Substitutions in a minibinder against a manganese transport regulator

The target was the manganese transport regulator from Eubacteriales, possibly a single domain of it.

Target sequence: MEDYLEMIYRICKEENYVRMNQLASNLNVRPSSSTKIVQKLNSIGLVNYEKYGLINLTEKGEKIGEFLYHRHMVIEKFLNIIGVEDSILKDTELMEHYVRPMVLKNIEQFIKFLDSNPGILQKYYEYLKNNNQQF

Starting binder: MDEEFERQLRDVARRPRESGLTPSELRMFFQDGIYAGLFDEDDESIRELDELIDELEAEEARQ

Folding the sequences together gives this model.
Amino acid sequence: MEDYLEMIYRICKEENYVRMNQLASNLNVRPSSSTKIVQKLNSIGLVNYEKYGLINLTEKGEKIGEFLYHRHMVIEKFLNIIGVEDSILKDTELMEHYVRPMVLKNIEQFIKFLDSNPGILQKYYEYLKNNNQQF
Amino acid sequence: MDEEFERQLRDVARRPRESGLTPSELRMFFQDGIYAGLFDEDDESIRELDELIDELEAEEARQ
């Protein structure tokens, strides 16, 4: 459910609307599965959707979508910093749903601290090179 | 200002089978609404919705 709203938000940032087949393709799911989820989102007022029509966000759908997108970006950045590379998208999507806002806020502040202190991050990578390269 | 979304969640919570949303899905969007700043956590009606969703989740766990 959240992945759908997040994807709708990402597409709507560029195009202001989403087609059902476009949404399903981006999520790698069948259009019939995406239709059911979009109807649920419509029923609680997060998207506007009419059968065979275009999907767009309500004001509330946009606010929630923005939070979900921000959460994804923070978690992905954190995983990249700690060395996740080949599976980063999958791992981000698996983790993000279990990260509460206070944990998210602390992770984001830690990232900002590292961005402001690049020498600290360099020391971390030196530690990994010297201590964790066994196997 | 956000009374429309609260009302929609409440209506779904009172008749969950009509929308197809599970109690877990309702809890998720309720929490997303809080985190996105759509609800006033000090509002009595928000606390009542929280309790209603708690009851629905308890019923789901028994099934």
């Amino acid at each position: 459910m959240e992945d759908y709203l997040e994807m709708i938000y990402r597409i709507c940032k560029e195009e202001n609307y989403v087609r059902m087949n476009q949404l399903a393709s981006n999520l790698n799911v069948r259009p019939s599965s995406s239709t059911k989820i979009v109807q649920k989102l419509n029923s609680i007022g997060l998207v506007n959707y009419e059968k065979y029509g275009l999907i767009n966000l309500t004001e509330k759908g946009e606010k929630i979508g923005e939070f979900l997108y921000h959460r994804h970006m923070v978690i992905e950045k954190f995983l990249n910093i700690i060395g996740v590379e080949d599976s980063i998208l999958k791992d981000t999507e698996l983790m993000e749903h279990y990260v509460r806002p206070m944990v998210l806020k602390n992770i984001e502040q830690f990232i900002k601290f590292l961005d402001s202190n690049p020498g600290i991050l360099q020391k971390y990578y030196e530690y990994l090179k010297n201590n964790n390269q066994q196997f | 200002m956000d009374e429309e979304f609260e009302r929609q969640l409440r209506d779904v919570a009172r008749r969950p089978r009509e929308s197809g949303l599970t109690p877990s899905e309702l809890r998720m969007f309720f929490q997303d609404g809080i985190y996105a700043g759509l609800f006033d956590e000090d509002d009595e009606s928000i606390r009542e919705l929280d309790e209603l969703i708690d009851e629905l989740e308890a019923e789901e766990a028994r099934q």

All structures and binding effects described here were predicted by computation, and none was measured.

The first mutant carried Val12Ala and Met28Arg, and it ranked far better than the starting design. On the binder's first helix, Val12 had grazed target Ser43 and Ile44, whereas alanine brushed only Ile44. On the second helix, Met28 had rested against target Met1 and Glu2, and arginine kept only Glu2. A positive side chain may suit that acidic neighbor, but no salt bridge appeared, and neither substitution could be credited alone. Binder Phe29 also gained contact with target Glu2, while binder Phe5 lost target Ile44. This became the best design so far.

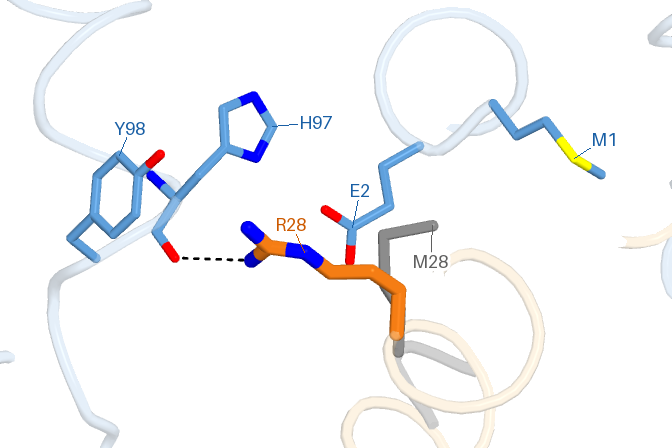
Met28Arg near target Met1, Glu2, His97 and Tyr98, with the old side chain in gray, the new one in orange and target residues in blue. Dashes in these pictures mark polar contacts in a single prediction; the text counts only contacts that most of the models share.

Gln8Glu with Ala36Glu was predicted to be strongly deleterious, and the mutant could not be placed reliably on the target. Binder Gln8 had lain against target Ile44, and binder Ala36 against target Lys63 and Ile64. Both substitutions put a carboxylate beside an isoleucine, where the cost of shedding water may have gone unrepaid.

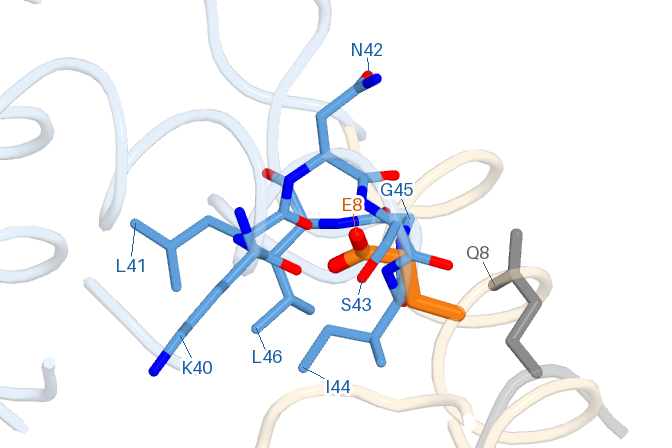
Gln8Glu laid onto the earlier design's pose, beside target Lys40 through Leu46.

Combining Phe29Tyr and Ala36Phe gave a much worse ranking and no dependable model of the complex. Binder Phe29 had nestled among target Met1, Glu2, Leu41, Ile44 and Leu46, a mostly hydrophobic pocket. A tyrosine hydroxyl might have lacked room or a partner there, or phenylalanine might have overfilled the space at position 36.

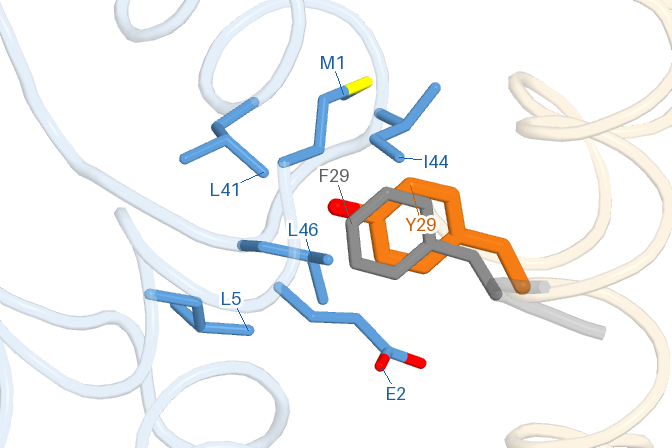
Phe29Tyr among target Met1, Glu2, Leu5, Leu41, Ile44 and Leu46.

The mutant with Gln8Leu, Leu21Ile and Gln31Asp ranked better. Leucine kept position 8 against target Ile44, plausibly a better match for that hydrocarbon surface than a polar amide. In the loop after the first helix, Leu21 had touched target Lys40 and Ile44, and isoleucine retained only Lys40. Position 31 had no stable contact in either form. Elsewhere, binder Asp2 gained a salt bridge to target Lys60, and binder Asp32 reached target Phe67. All three substitutions were carried forward, their separate contributions unknown.

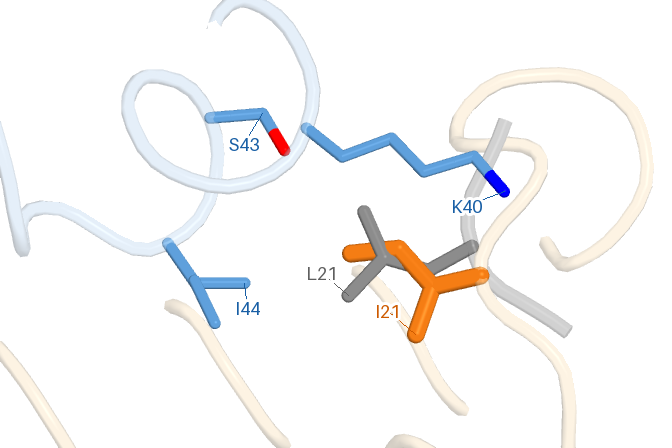
Leu21Ile beside target Lys40, Ser43 and Ile44.

A large penalty was predicted for Glu25Arg with Phe29Glu, which left the binder's placement uncertain. Binder Glu25 had rested on target Met1 and formed a salt bridge with target Lys40, so arginine would have set positive against positive. Glutamate at 29 would have replaced a pocket-filling ring with a charge. Either could have accounted for the result.

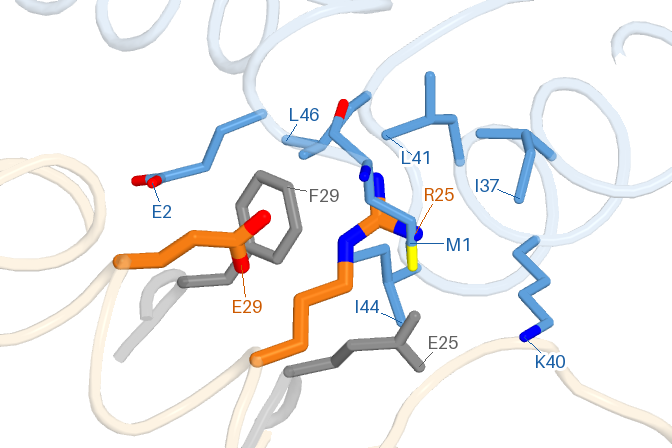
Phe29Glu and Glu25Arg laid onto the earlier design's pose, near target Met1, Glu2, Lys40, Leu41, Ile44 and Leu46.

Leu8Met, Ala12Leu and Leu38Lys together ranked far worse, with no trustworthy bound arrangement. Binder Leu8 had contacted target Ile44 and Ala12 had just reached it, so longer side chains might have crowded that spot. Leu38, in the loop after the binder's second helix, had lain on target Lys60 and Ile64. A lysine there would probably have been repelled by Lys60.

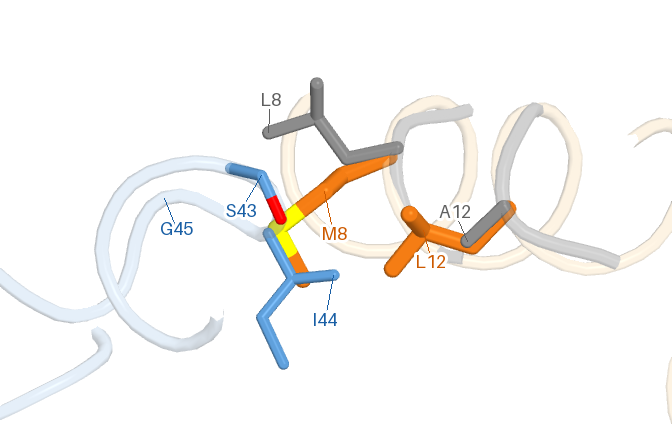
Leu8Met and Ala12Leu laid onto the earlier design's pose, beside target Ser43, Ile44 and Gly45.

The combination of Leu8Lys, Asp32Ala and Glu51Ala was predicted to be deleterious. Lys8 still touched target Ile44 and added Gly45. Ala32 stayed on target Ile64 and Phe67 while removing a negative charge near target Glu2, and binder position 51 had no steady contact before or after. Binder Phe29 and Asp31 picked up target Ile64 and Pro101, respectively, but binder Glu25 lost its salt bridge to target Lys40 and binder Ala36 left target Ile64. Those losses may have outweighed any relief from repulsion.

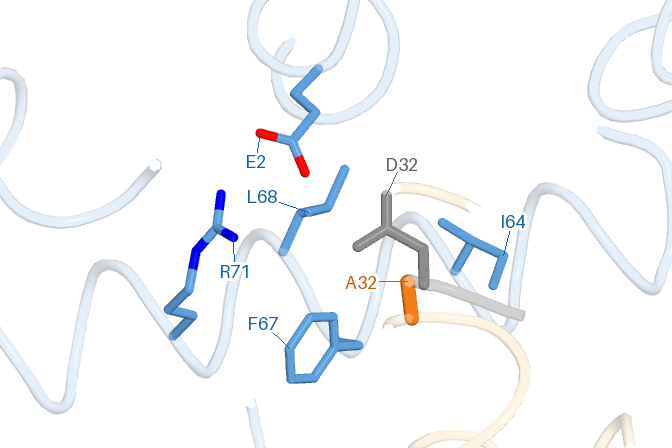
Asp32Ala with target Glu2, Ile64, Phe67, Leu68 and Arg71.

Phe5Tyr, Asp32Asn and Ile34Val were predicted to be neutral as a set. Tyrosine preserved the ring's contacts with target Leu46, Lys60 and Ile64 and added Ile44. Asn32 exchanged the like-charge encounter with target Glu2 for a hydrogen bond, keeping target Ile64 but losing Phe67. Binder position 34 made no lasting contact either way. Despite the tidier chemistry, the best design so far was unchanged.

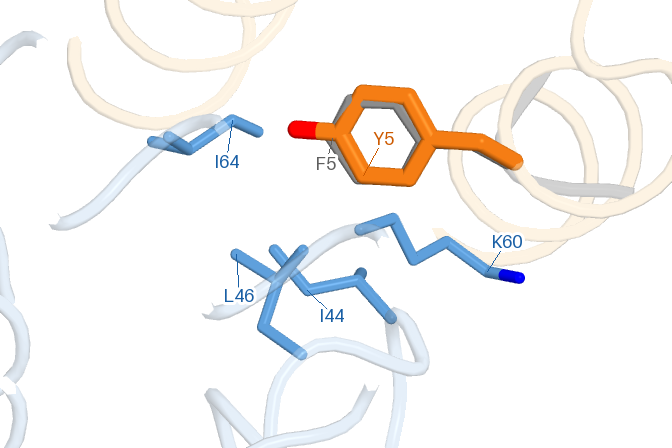
Phe5Tyr beside target Ile44, Leu46, Lys60 and Ile64.

With Leu8Asp and Gly20Ala, the ranking fell sharply and the complex could not be modelled with confidence. Aspartate would have offered a short, charged side chain to target Ile44 in place of leucine. Binder Gly20 had made a backbone hydrogen bond to target Lys40. Glycine can adopt backbone angles that alanine disfavors, so the loop may have lost the shape that bond required.

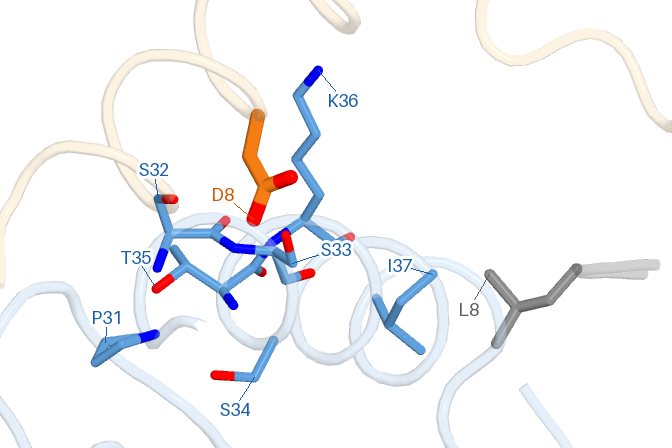
Leu8Asp laid onto the earlier design's pose, with target Pro31 through Ile37.

The mutant bearing Ser19Asp, Glu25Ala and Leu38Glu also ranked much worse and lacked a reliable position on the target. Binder Ser19 had only skimmed target Lys40, and an aspartate there evidently did not rescue a mutant missing the Glu25 salt bridge. Glutamate at 38 might have complemented target Lys60, but it gave up leucine's hydrophobic match to target Ile64.

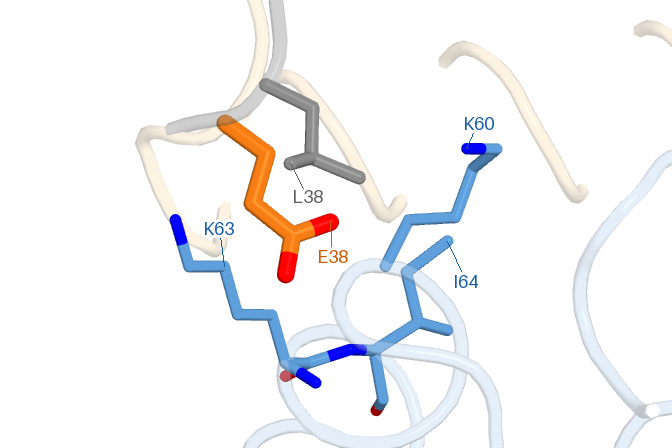
Leu38Glu laid onto the earlier design's pose, near target Lys60, Lys63 and Ile64.

Pairing Phe5Tyr with Arg28Asn was predicted to be beneficial. Tyr5 touched target Leu46, Lys60 and Ile64, just as phenylalanine had, and Asn28 took over arginine's contact with target Glu2. Binder Asp32 lost target Phe67. These contacts did not explain the gain, and since Tyr5 had already appeared in a neutral mutant, it could not be assumed responsible. The pair was kept in the new best design so far.

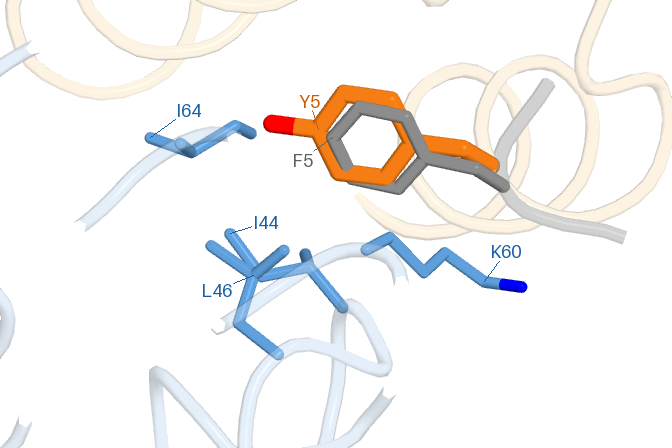
Phe5Tyr with target Ile44, Leu46, Lys60 and Ile64.

Asp2Tyr with Ile21Thr was predicted to be highly deleterious, yielding no credible bound structure. Near the binder's N terminus, Asp2 had formed a salt bridge with target Lys60, which tyrosine could not reproduce. Binder Ile21 had leaned on target Lys40, and the smaller, polar threonine may have covered the lysine's hydrocarbon stem less well.

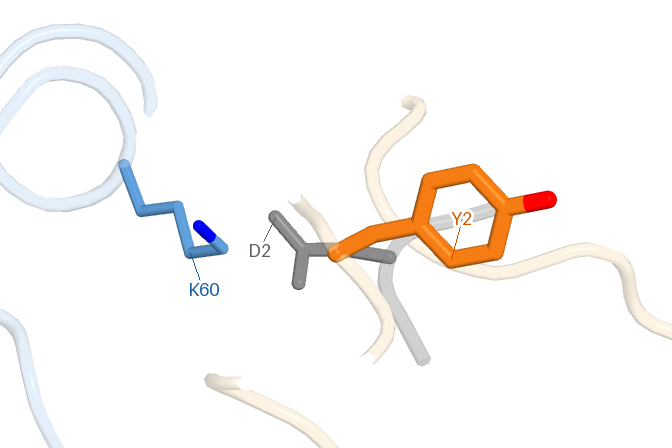
Asp2Tyr next to target Lys60.

The ranking stayed about level with Arg15His, Asn28Arg and Glu44Pro. The restored Arg28 kept the contact with target Glu2, now with a salt bridge, and also reached target His97. Binder positions 15 and 44 had no stable target contact before or after. Unless those substitutions masked a gain, the salt bridge added little. Asn28 remained in the best design so far.

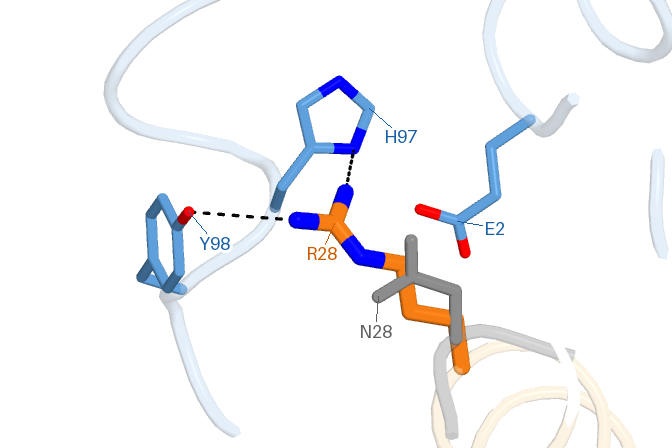
Asn28Arg near target Glu2, His97 and Tyr98.

Glu44Pro with Arg62Ala was likewise predicted to be neutral and was not kept. Both positions lay on the binder's third helix, and neither engaged the target steadily in either form. Proline often disrupts helices, but position 44 was near the start of this one, where it is more easily accommodated.

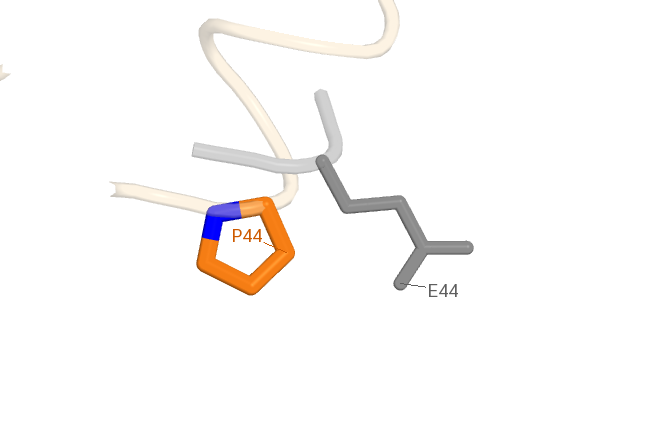
Glu44Pro, with no target residue close enough to be drawn.

Leu26Met, Tyr35Ala and Glu60Ala ranked far worse together. Of these binder positions, only 35 contacted the target consistently. Alanine still touched target Phe67 and Pro101, but offered much less surface than tyrosine, a possible cause of the decline. The interface also shifted: binder Glu4 lost a salt bridge to target Lys60, and binder Leu9 left target Ile44. New contacts from binder Tyr5 to target Ile44 and binder Ile21 to target Met1, along with a salt bridge from binder Asp31 to target Arg100, did not compensate.

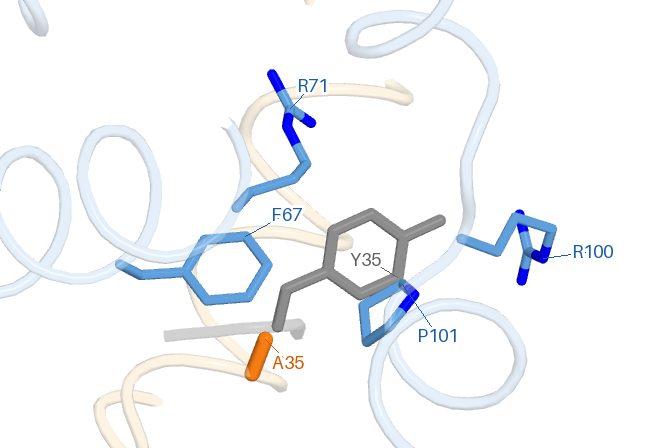
Tyr35Ala with target Phe67, Arg71, Arg100 and Pro101.

The prediction for Leu8Phe with Leu9Trp was strongly deleterious. Both aromatic residues touched target Ile44, as the leucines had, and Trp9 added a hydrogen bond to its backbone. Binder Tyr5 gained target Gly45 and binder Phe29 gained target Leu5. However, binder Asp2 no longer packed against target Lys60, and binder Glu4 lost both packing and its salt bridge there. The bulky rings may have nudged the first helix out of place.

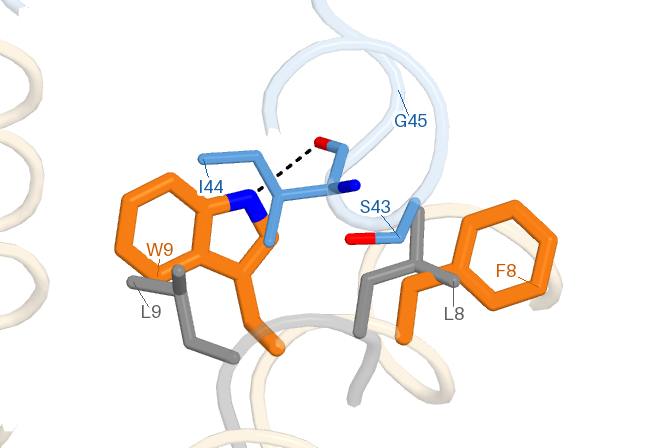
Leu8Phe and Leu9Trp beside target Ser43, Ile44 and Gly45.

A mutant with Asp2Asn, Phe29Tyr and Asp32Ser ranked much worse, and its placement was unresolved. Asparagine removed the charge that had paired with target Lys60, and serine shortened a side chain that had touched target Ile64 near Glu2. Tyr29 had now appeared in two poorly ranked mutants, suggesting that its hydroxyl suited the hydrophobic pocket badly, although it was never tested alone.

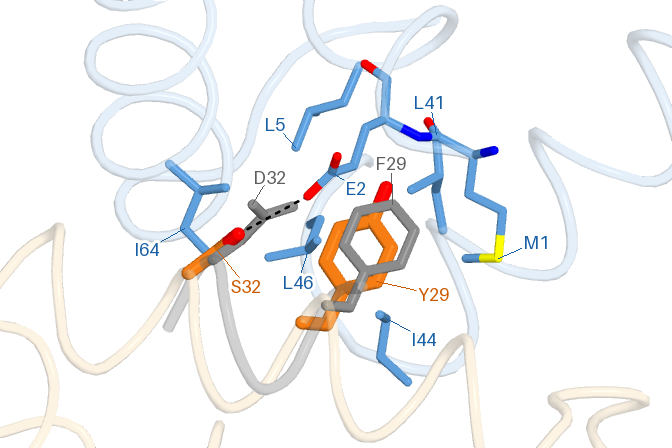
Phe29Tyr and Asp32Ser among target Met1, Glu2, Leu5, Leu41, Ile44, Leu46 and Ile64.

Leu8Ala and Glu25Asp were jointly predicted to carry a heavy cost. Ala8 still met target Ile44, though with a smaller side chain. Asp25 kept target Met1 but lost the salt bridge to target Lys40, and binder Ile21 also slipped off that lysine. The charge was conserved, so aspartate was probably too short to make the same pairing.

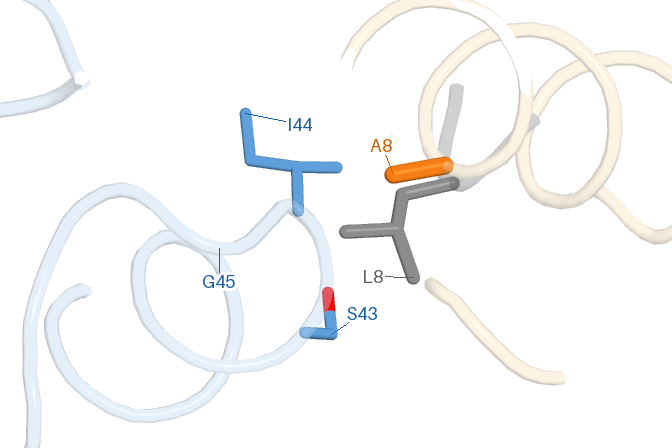
Leu8Ala beside target Ser43, Ile44 and Gly45.

Asp32His with Tyr35Gln ranked about the same as the best design so far and was not adopted. His32 replaced the like-charge encounter with a hydrogen bond and packing against target Glu2, kept target Ile64 and added Leu68. Binder Asn28 lost its own contact with that glutamate. Gln35 retained target Phe67 and Pro101, so a ring seemed dispensable there, at least alongside His32.

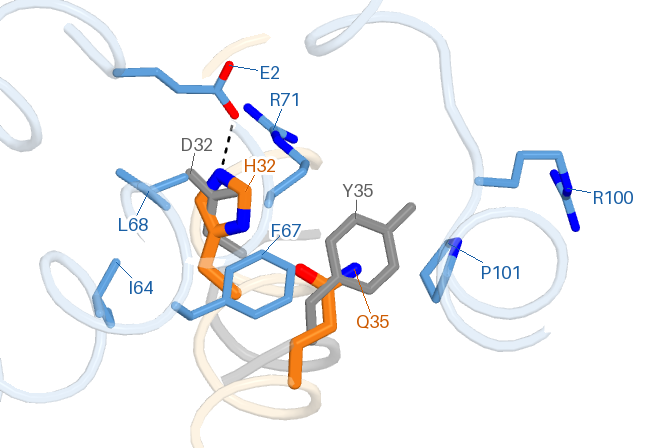
Asp32His and Tyr35Gln with target Glu2, Ile64, Phe67, Leu68, Arg71, Arg100 and Pro101.

The best design overall was the one produced by Phe5Tyr with Arg28Asn. It ranked far better than the start and had a confidently predicted interface. Its accumulated substitutions were Phe5Tyr, Gln8Leu, Val12Ala, Leu21Ile, Met28Asn and Gln31Asp.

Final binder: MDEEYERLLRDAARRPRESGITPSELRNFFDDGIYAGLFDEDDESIRELDELIDELEAEEARQ

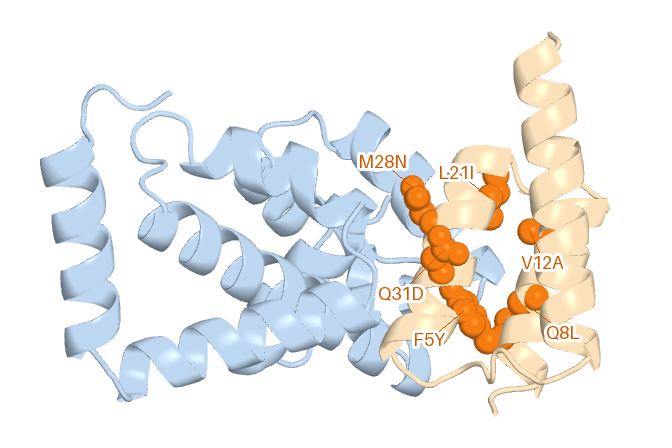
The whole final complex, with the target in pale blue, the binder in pale orange and side chains that differ from the start as orange spheres.

Because substitutions always came in groups, the preferences at single positions remained inferences. The predictions favored a hydrophobic center: binder Phe29 among target Met1, Leu41, Ile44 and Leu46, leucines at binder positions 8 and 9 on target Ile44, and a small residue at 12. Target Ile64 was covered by an aromatic ring at binder position 5, alanine at 36 and leucine at 38. Around this center, they favored acidic partners for the target's lysines, with binder Asp2 and Glu4 at Lys60 and the full length of binder Glu25 at Lys40, supported by binder Gly20 and Ile21.

Binder positions 28 and 32, near target Glu2, accepted several polar side chains, and position 35 accepted tyrosine or glutamine against target Phe67 and Pro101. The predictions argued against charges at binder positions 8, 29, 36 and 38, a hydroxyl on the ring at 29, extra bulk at 8, 9, 12 or 36, trimming 8 or 35 to alanine, and loss of the salt bridges to target Lys40 and Lys60.